Researcher: The target is a tlde1 domain-containing protein from Acinetobacter: MIIKDAQTKEVITIRNVFTGGGADASGKVDFYGNALPKGSYYITENPRADGDQSWYGLLAIDEKIDDSHHIGAGFYRSGFRLHPGTISEGCVTVNKNALGGKNEWNKLDKFLKKAKTSEIEYEDKWYRRNKQLKLYGILVVK

The starting minibinder is: SRRERRRLRFLIEAYAEAVLETPDGDESATARLFRRRAARRPGEVLSVDDRAAIFRLLARRFPVVIVLESN

Computed backbone of the complex, before any changes:
Amino acid sequence: MIIKDAQTKEVITIRNVFTGGGADASGKVDFYGNALPKGSYYITENPRADGDQSWYGLLAIDEKIDDSHHIGAGFYRSGFRLHPGTISEGCVTVNKNALGGKNEWNKLDKFLKKAKTSEIEYEDKWYRRNKQLKLYGILVVK
Amino acid sequence: SRRERRRLRFLIEAYAEAVLETPDGDESATARLFRRRAARRPGEVLSVDDRAAIFRLLARRFPVVIVLESN
Repeated sequence: MIIKDAQTKEVITIRNVFTGGGADASGKVDFYGNALPKGSYYITENPRADGDQSWYGLLAIDEKIDDSHHIGAGFYRSGFRLHPGTISEGCVTVNKNALGGKNEWNKLDKFLKKAKTSEIEYEDKWYRRNKQLKLYGILVVK
Repeated sequence: SRRERRRLRFLIEAYAEAVLETPDGDESATARLFRRRAARRPGEVLSVDDRAAIFRLLARRFPVVIVLESN
């Protein structure tokens, strides 16, 4: 996974990233076929206040800034995050069980935390209100 | 409006692709590629200066661009 800061020109590579799978104790990943859909996503702070605030939101760039993603034919998914772990049901997950996996997450987290951020207006459909979320950038799934 | 949101989405995607598809540290190449891609939108006429200003705003708002190759 290649990460660029377009302002500082800094570039890092994060290894041992997977989406839609589970990692065993050896760090081997079995893929489930539910990977994050191809497309573009805002990288934000976690939009759920009751969620893990060390995780990042991945909000699909579509007609509405919320936690939902339409995948065609009337289907949609929600709750995509960028996080460290061993299980992904569509999140972008840095494999904690891979060699150096905790260090890879710390590199990614540090890179994002030092970026010059802005804000994006987010629609919380549970409370029917808008709120400002910290915005880090864009993630493209190819 | 709906049309404005689609316009913004198109520009954001053009920006992200320009950052990802140009050599590291070559801001001039990135800005040129963005300006070329932003001009490809049908029915819209943006000047070179307008596209350059939009690029600077997008780079300020979206500093980090990540690419994930799905597998």

Modeller: Every structure and effect on binding here comes from computation, not experiment.

Researcher: The first trial changes binder Arg9 to His, Glu13 to Ile and Glu27 to Gln. Arg9 packs on target Ile61, Glu13 grazes target Ser40, and Glu27 salt-bridges target Lys9. Is this a stronger binder?

Modeller: No, it's predicted to bind about as well, so we keep the start as the working design. His9 adds contacts with target Asp62 and Glu63, perhaps offsetting the lost salt bridge.

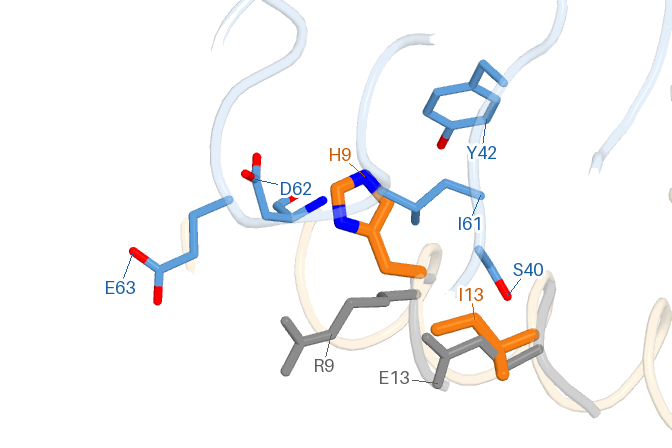
Arg9 to His and Glu13 to Ile near target Ser40, Ile61, Asp62 and Glu63, with old side chains gray, new ones orange and target residues blue. Dashes in these pictures mark polar contacts in a single prediction; the text follows the consensus of the predictions, so the two can differ.

Researcher: Next, Tyr15 to Trp, with Glu27 to Gln again. Tyr15, in the first helix, rests on target Ile138. Weaker or stronger?

Modeller: Weaker, the prediction says, with no reliable placement. Gln27 was tolerated before, so suspicion falls on Trp15.

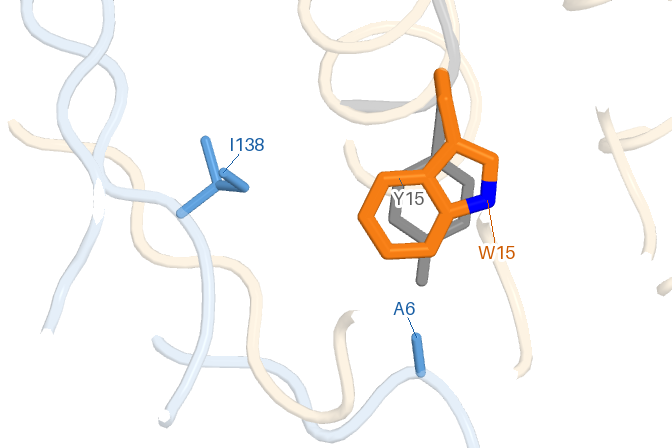
Tyr15 to Trp near target Ala6 and Ile138.

Researcher: Is Tyr15 to Met, Thr22 to Trp and Ile66 to Phe an upgrade? Thr22's backbone hydrogen-bonds to target Lys4, and strand residue Ile66 packs against target Met1, Ile3, Ile43 and Leu139.

Modeller: No, a large predicted downgrade. Without a trustworthy structure, I can't apportion blame.

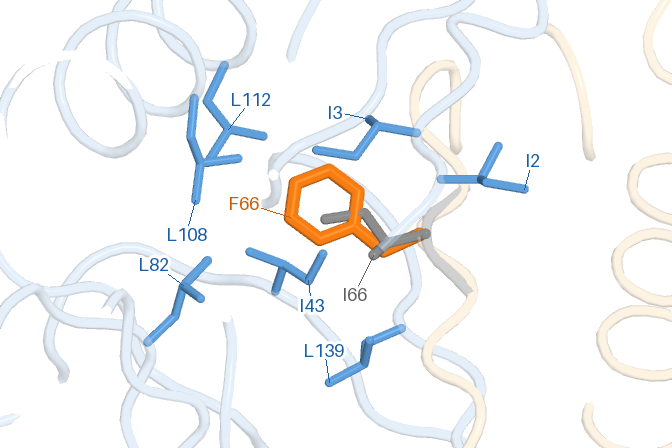
Ile66 to Phe among target Ile3, Ile43 and Leu139.

Researcher: Glu13 to Asp, Asp24 to Glu and Arg60 to His would impair recognition. True? Asp24 salt-bridges target Lys4, while Arg60 skims target Gln7.

Modeller: Not true; predicted recognition stays steady. Asp13 hydrogen-bonds to target Ser40, and Glu24 trades the salt bridge for packing on target Val11. We keep the working design.

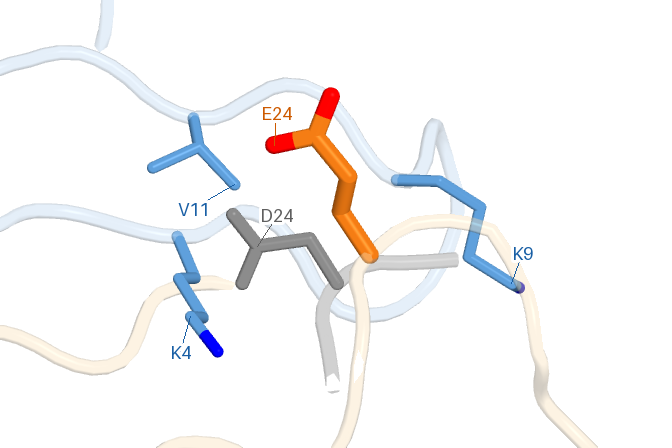
Asp24 to Glu near target Lys4, Lys9 and Val11.

Researcher: Is Tyr15 to Ala with Phe62 to Leu neutral? Phe62, just before the strand, lies against target Tyr42, Leu135, Gly137 and Ile138.

Modeller: No, it's computed to be severely detrimental, with no dependable pose. Removing both rings may leave the hydrophobic surface around target Ile138 poorly covered.

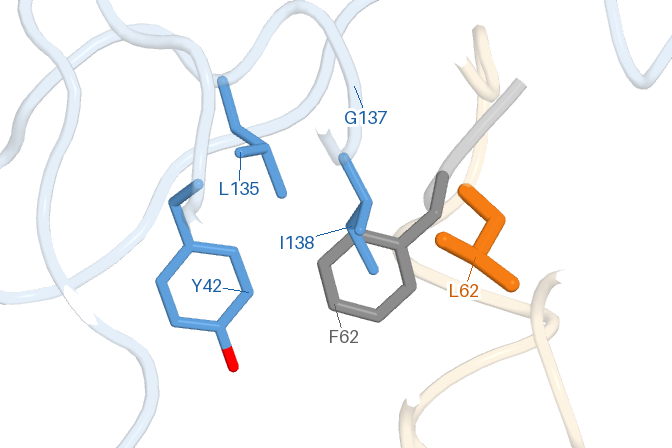
Phe62 to Leu near target Tyr42, Leu135 and Ile138.

Researcher: Do Thr30 to Met and Arg61 to Lys give the target a stronger partner? Thr30 has no steady contact; Arg61 touches target Ser118, Glu119 and Leu135.

Modeller: Yes, a stronger predicted partner, and we carry both forward. Lys61 keeps those contacts, Met30 brushes target Lys4, Ala6 and Lys9, and binder Tyr15 gains target Ala6. Snugger packing there may help.

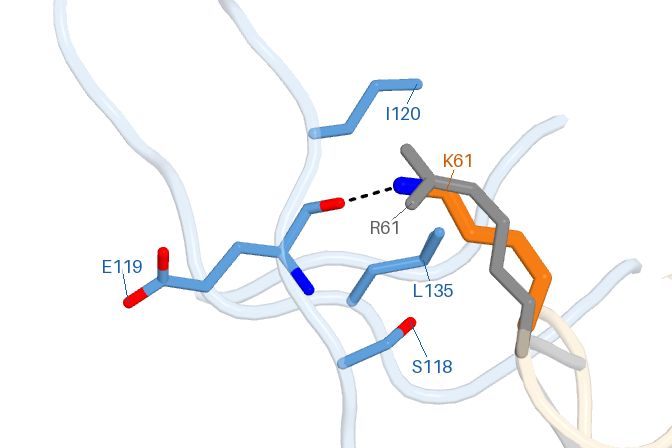
Arg61 to Lys beside target Ser118, Glu119 and Leu135.

Researcher: Now Arg5 to Phe, Glu27 to Asp and Ile66 to Phe. Arg5 leans on target Glu63, Glu27 only grazes target Lys9, and Ile66 sits in its hydrophobic pocket. Does this bind more strongly?

Modeller: No, it's modelled as weaker. Yet Phe5 adds target Ile61 and Asp62, Asp27 salt-bridges target Lys9, and Phe66 additionally reaches target Leu82, Leu108 and Leu112. The contacts don't explain the loss, though the ring may crowd that pocket.

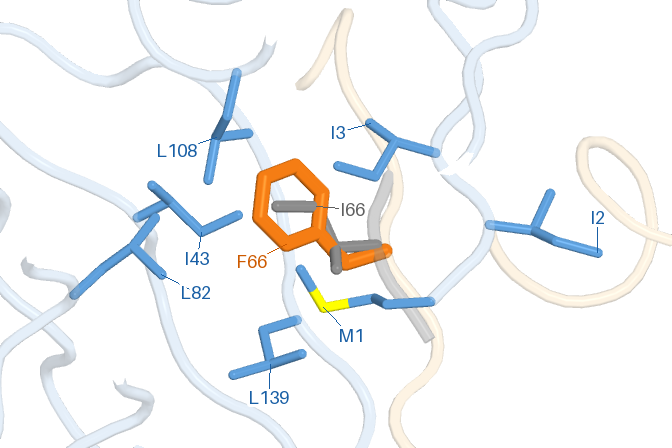
Ile66 to Phe among target Met1, Ile3, Leu82 and Leu108.

Researcher: Would Tyr15 to Met with Phe62 to Trp weaken binding or strengthen it? Both old rings touch target Ile138.

Modeller: Far weaker is the prediction, and the placement is uncertain. The patch may need particular shapes, beyond mere hydrophobicity.

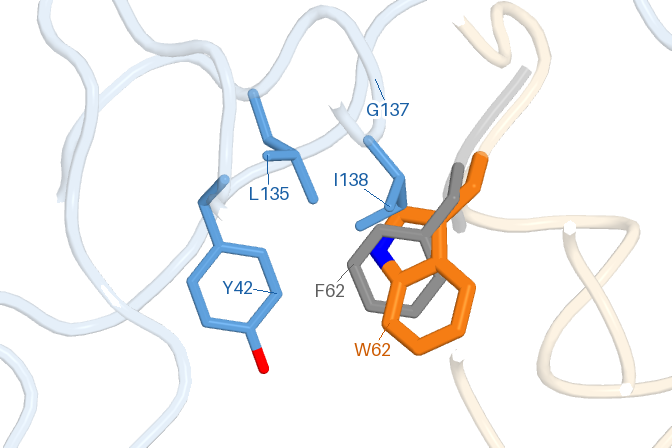
Phe62 to Trp near target Tyr42, Leu135 and Ile138.

Researcher: Is Ile12 to Leu, Leu20 to Val and Ser70 to Leu an upgrade? Ile12 packs on target Ile61 and Ile138, Leu20 skims target Lys4, and Ser70 hydrogen-bonds to target Lys142.

Modeller: Yes, a predicted upgrade, and the new working design. Leu12 loses target Ile61, and Val20 has no steady contact. Leu70 keeps the backbone pairing and packs on target Val141, plausibly anchoring the strand's end.

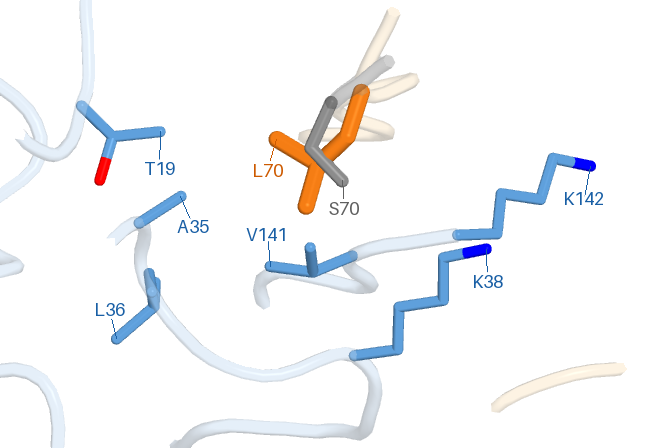
Ser70 to Leu near target Val141 and Lys142.

Researcher: Arg2 to Gln with Tyr15 to Arg would impair recognition. True? Arg2 salt-bridges target Glu63, and Tyr15 covers target Ala6 and Ile138.

Modeller: True, predicted recognition suffers badly, and no convincing complex emerges. Losing a charge pair and placing a charge against hydrophobic residues could both hurt.

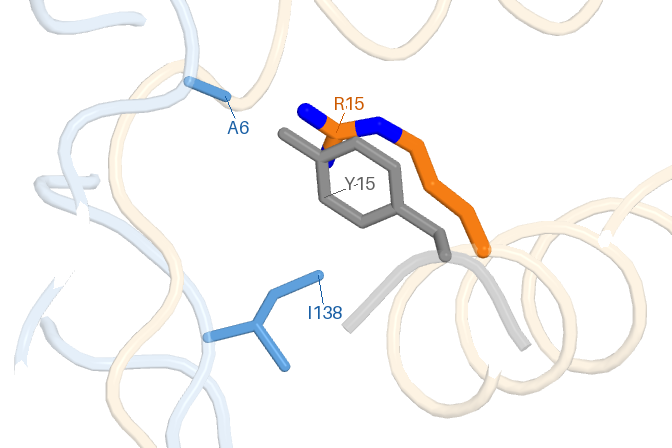
Tyr15 to Arg near target Ala6 and Ile138.

Researcher: Is Arg5 to Val with Leu12 to Ile neutral? Arg5 now packs on target Asp62 and hydrogen-bonds to its backbone; Leu12 touches target Ile138.

Modeller: No, it's modelled as beneficial, so both stay. Val5 packs on target Asp62 and Glu63, while Ile12 and binder Leu8 contact target Ile61. The helix may sit more closely there.

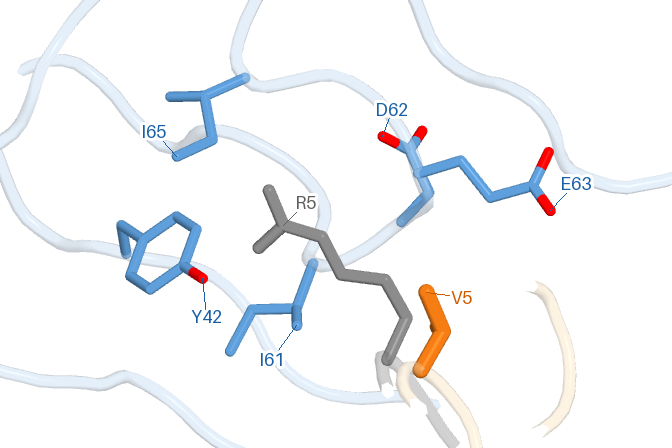
Arg5 to Val near target Ile61, Asp62 and Glu63.

Researcher: Do Asp26 to Gln, Ala59 to Thr and Val65 to Tyr make a stronger partner? Asp26 brushes target Lys9, and Ala59's backbone bonds to target Gln7. Val65 pairs with target Lys4 and packs on target Ile138.

Modeller: No, a much weaker predicted partner, without a credible pose. A bulky Tyr65 might disrupt strand pairing, but it isn't tested alone.

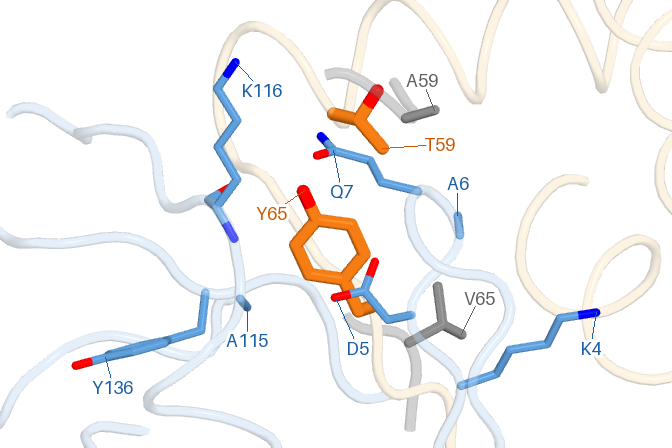
Val65 to Tyr and Ala59 to Thr, laid onto the earlier design's pose, near target Lys4, Ala6 and Gln7.

Researcher: Take Ile12 to Val, Ala59 to Tyr and Lys61 to Arg. Ile12 touches target Ile61 and Ile138, Ala59 target Gln7, and Lys61 target Ser118, Glu119 and Leu135. Is this variant stronger?

Modeller: Yes, predicted stronger, and it becomes the working design. Val12 keeps both contacts, and Arg61 loses target Ser118. Tyr59, in the third helix, adds packing on target Ala6 and Gln7, the likeliest source of the gain.

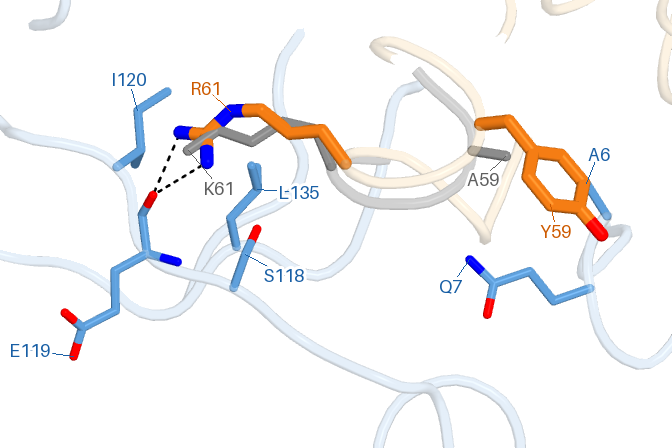
Lys61 to Arg and Ala59 to Tyr near target Ala6, Gln7, Glu119 and Leu135.

Researcher: What about Ser1 to Gly, Arg60 to Glu and Val64 to Thr? Ser1 grazes target Glu63, Arg60 skims target Gln7, and Val64 packs on target Asp5 and Phe111. Weaker or stronger?

Modeller: Probably neither; the predictions are roughly equal, so nothing carries forward. Glu60 salt-bridges target Lys116. Thr64, shaped like valine, keeps target Phe111 and the backbone pairing, which may explain its tolerance.

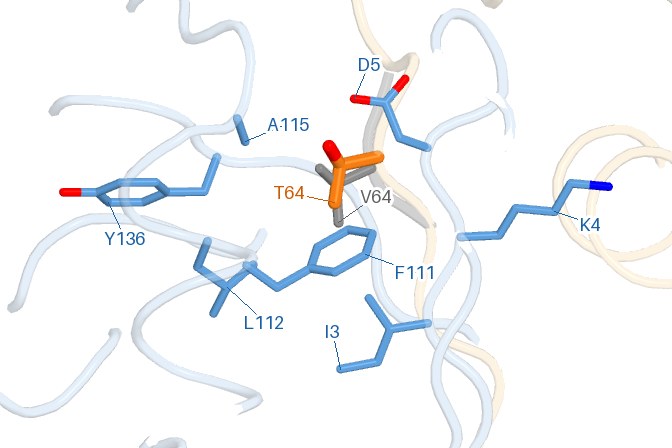
Val64 to Thr near target Asp5 and Phe111.

Researcher: Is Val12 to Ile, Arg41 to Tyr and Ala52 to Arg an upgrade? Only Val12 steadily touches the target, at Ile61 and Ile138.

Modeller: Yes, a computed upgrade, and we keep all three substitutions. Ile12 has the same partners, and the others remain off the interface. Isoleucine may fill the space better, but the contacts don't settle the cause.

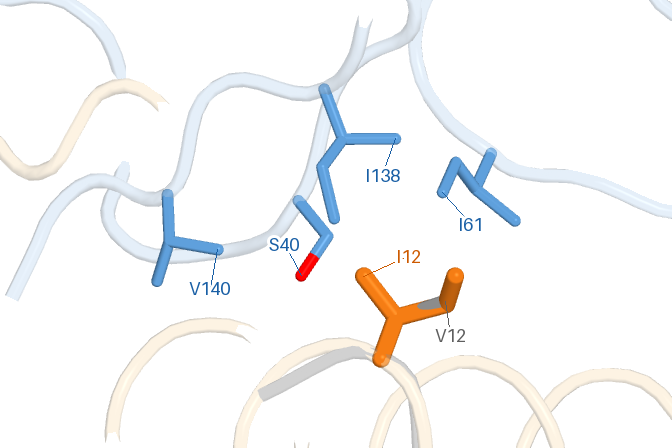
Val12 to Ile near target Ile61 and Ile138.

Researcher: Met30 to Ala, Tyr59 to Gly and Arg60 to Gln would impair recognition. True? Met30 and Tyr59 both pack on target Ala6, and Tyr59 and Arg60 reach target Gln7.

Modeller: True, in the prediction. Ala30 loses contact, Gly59 keeps only its backbone bond, and Gln60 still skims target Gln7. Uncovering that target loop probably accounts for the drop.

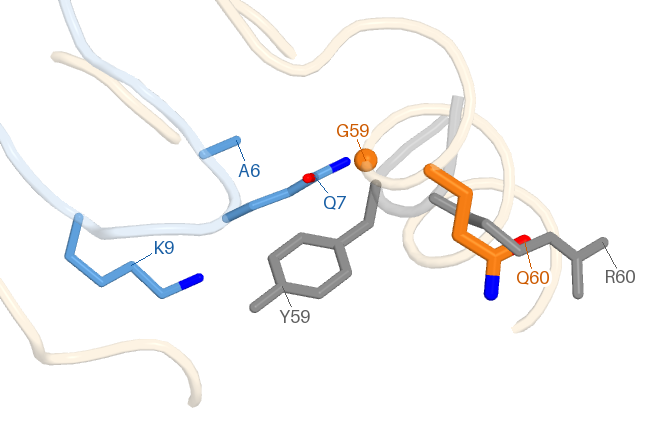
Tyr59 to Gly and Arg60 to Gln near target Ala6 and Gln7.

Researcher: Is Leu8 to Tyr with Ala39 to Pro neutral? Leu8 packs on target Ile61; Ala39, in the second helix, has no steady contact.

Modeller: No, it's predicted to be detrimental. Tyr8 keeps that packing and hydrogen-bonds to target Tyr42, but binder Arg9 loses its salt bridge to target Asp62. Proline may also distort the helix.

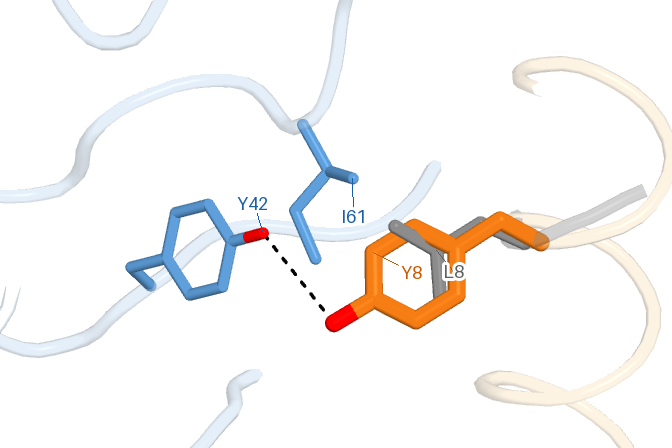
Leu8 to Tyr near target Tyr42 and Ile61.

Researcher: Do Arg9 to Gln and Arg60 to Glu give a stronger partner? Arg9 engages target Ile61 and Asp62, and Arg60 grazes target Gln7.

Modeller: No, an equivalent one by prediction, so the working design stands. Gln9 keeps just a hydrogen bond to target Ile61's backbone, while Glu60 pairs with target Lys116. One salt bridge may compensate for the other.

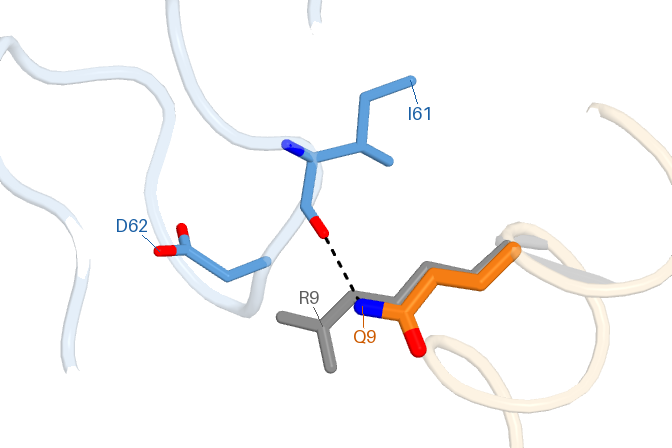
Arg9 to Gln near target Ile61 and Asp62.

Researcher: Which design is best overall?

Modeller: The working design, predicted to bind far better than the start. It carries Val5, Val20, Met30, Tyr41, Arg52, Tyr59 and Leu70: SRREVRRLRFLIEAYAEAVVETPDGDESAMARLFRRRAARYPGEVLSVDDRRAIFRLLYRRFPVVIVLELN

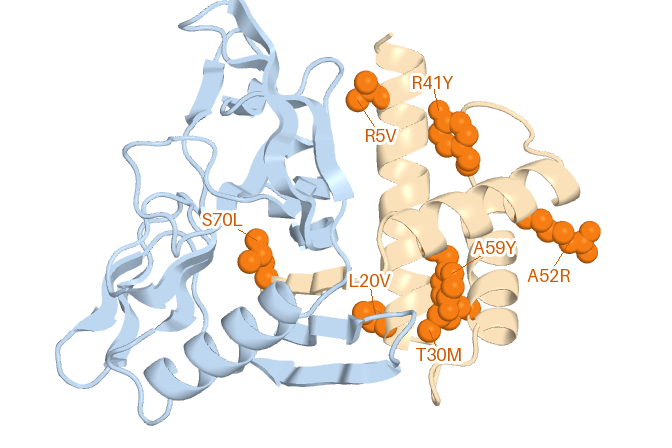
The final complex, with the target pale blue, the binder pale orange and side chains that differ from the start as orange spheres.

Researcher: What does this target want from a binder?

Modeller: The predictions favor a largely hydrophobic strand, binder Val64 to Leu70, pairing with the target's Ile2 to Lys4 and Ile138 to Lys142 segments. Branched aliphatic side chains suit it, notably Ile66 and Leu70, though Thr is tolerated at 64.

They also favor binder Ile12, Tyr15 and Phe62 around target Ile138, with large side chains like Met30 and Tyr59 covering target Ala6. Charged contacts from binder positions 9, 24 and 27 look negotiable.

Avoid replacing binder Tyr15 or Phe62, putting rings at 65 or 66, or introducing a helical proline. Every such variant fares worse in prediction, although each carries other substitutions too.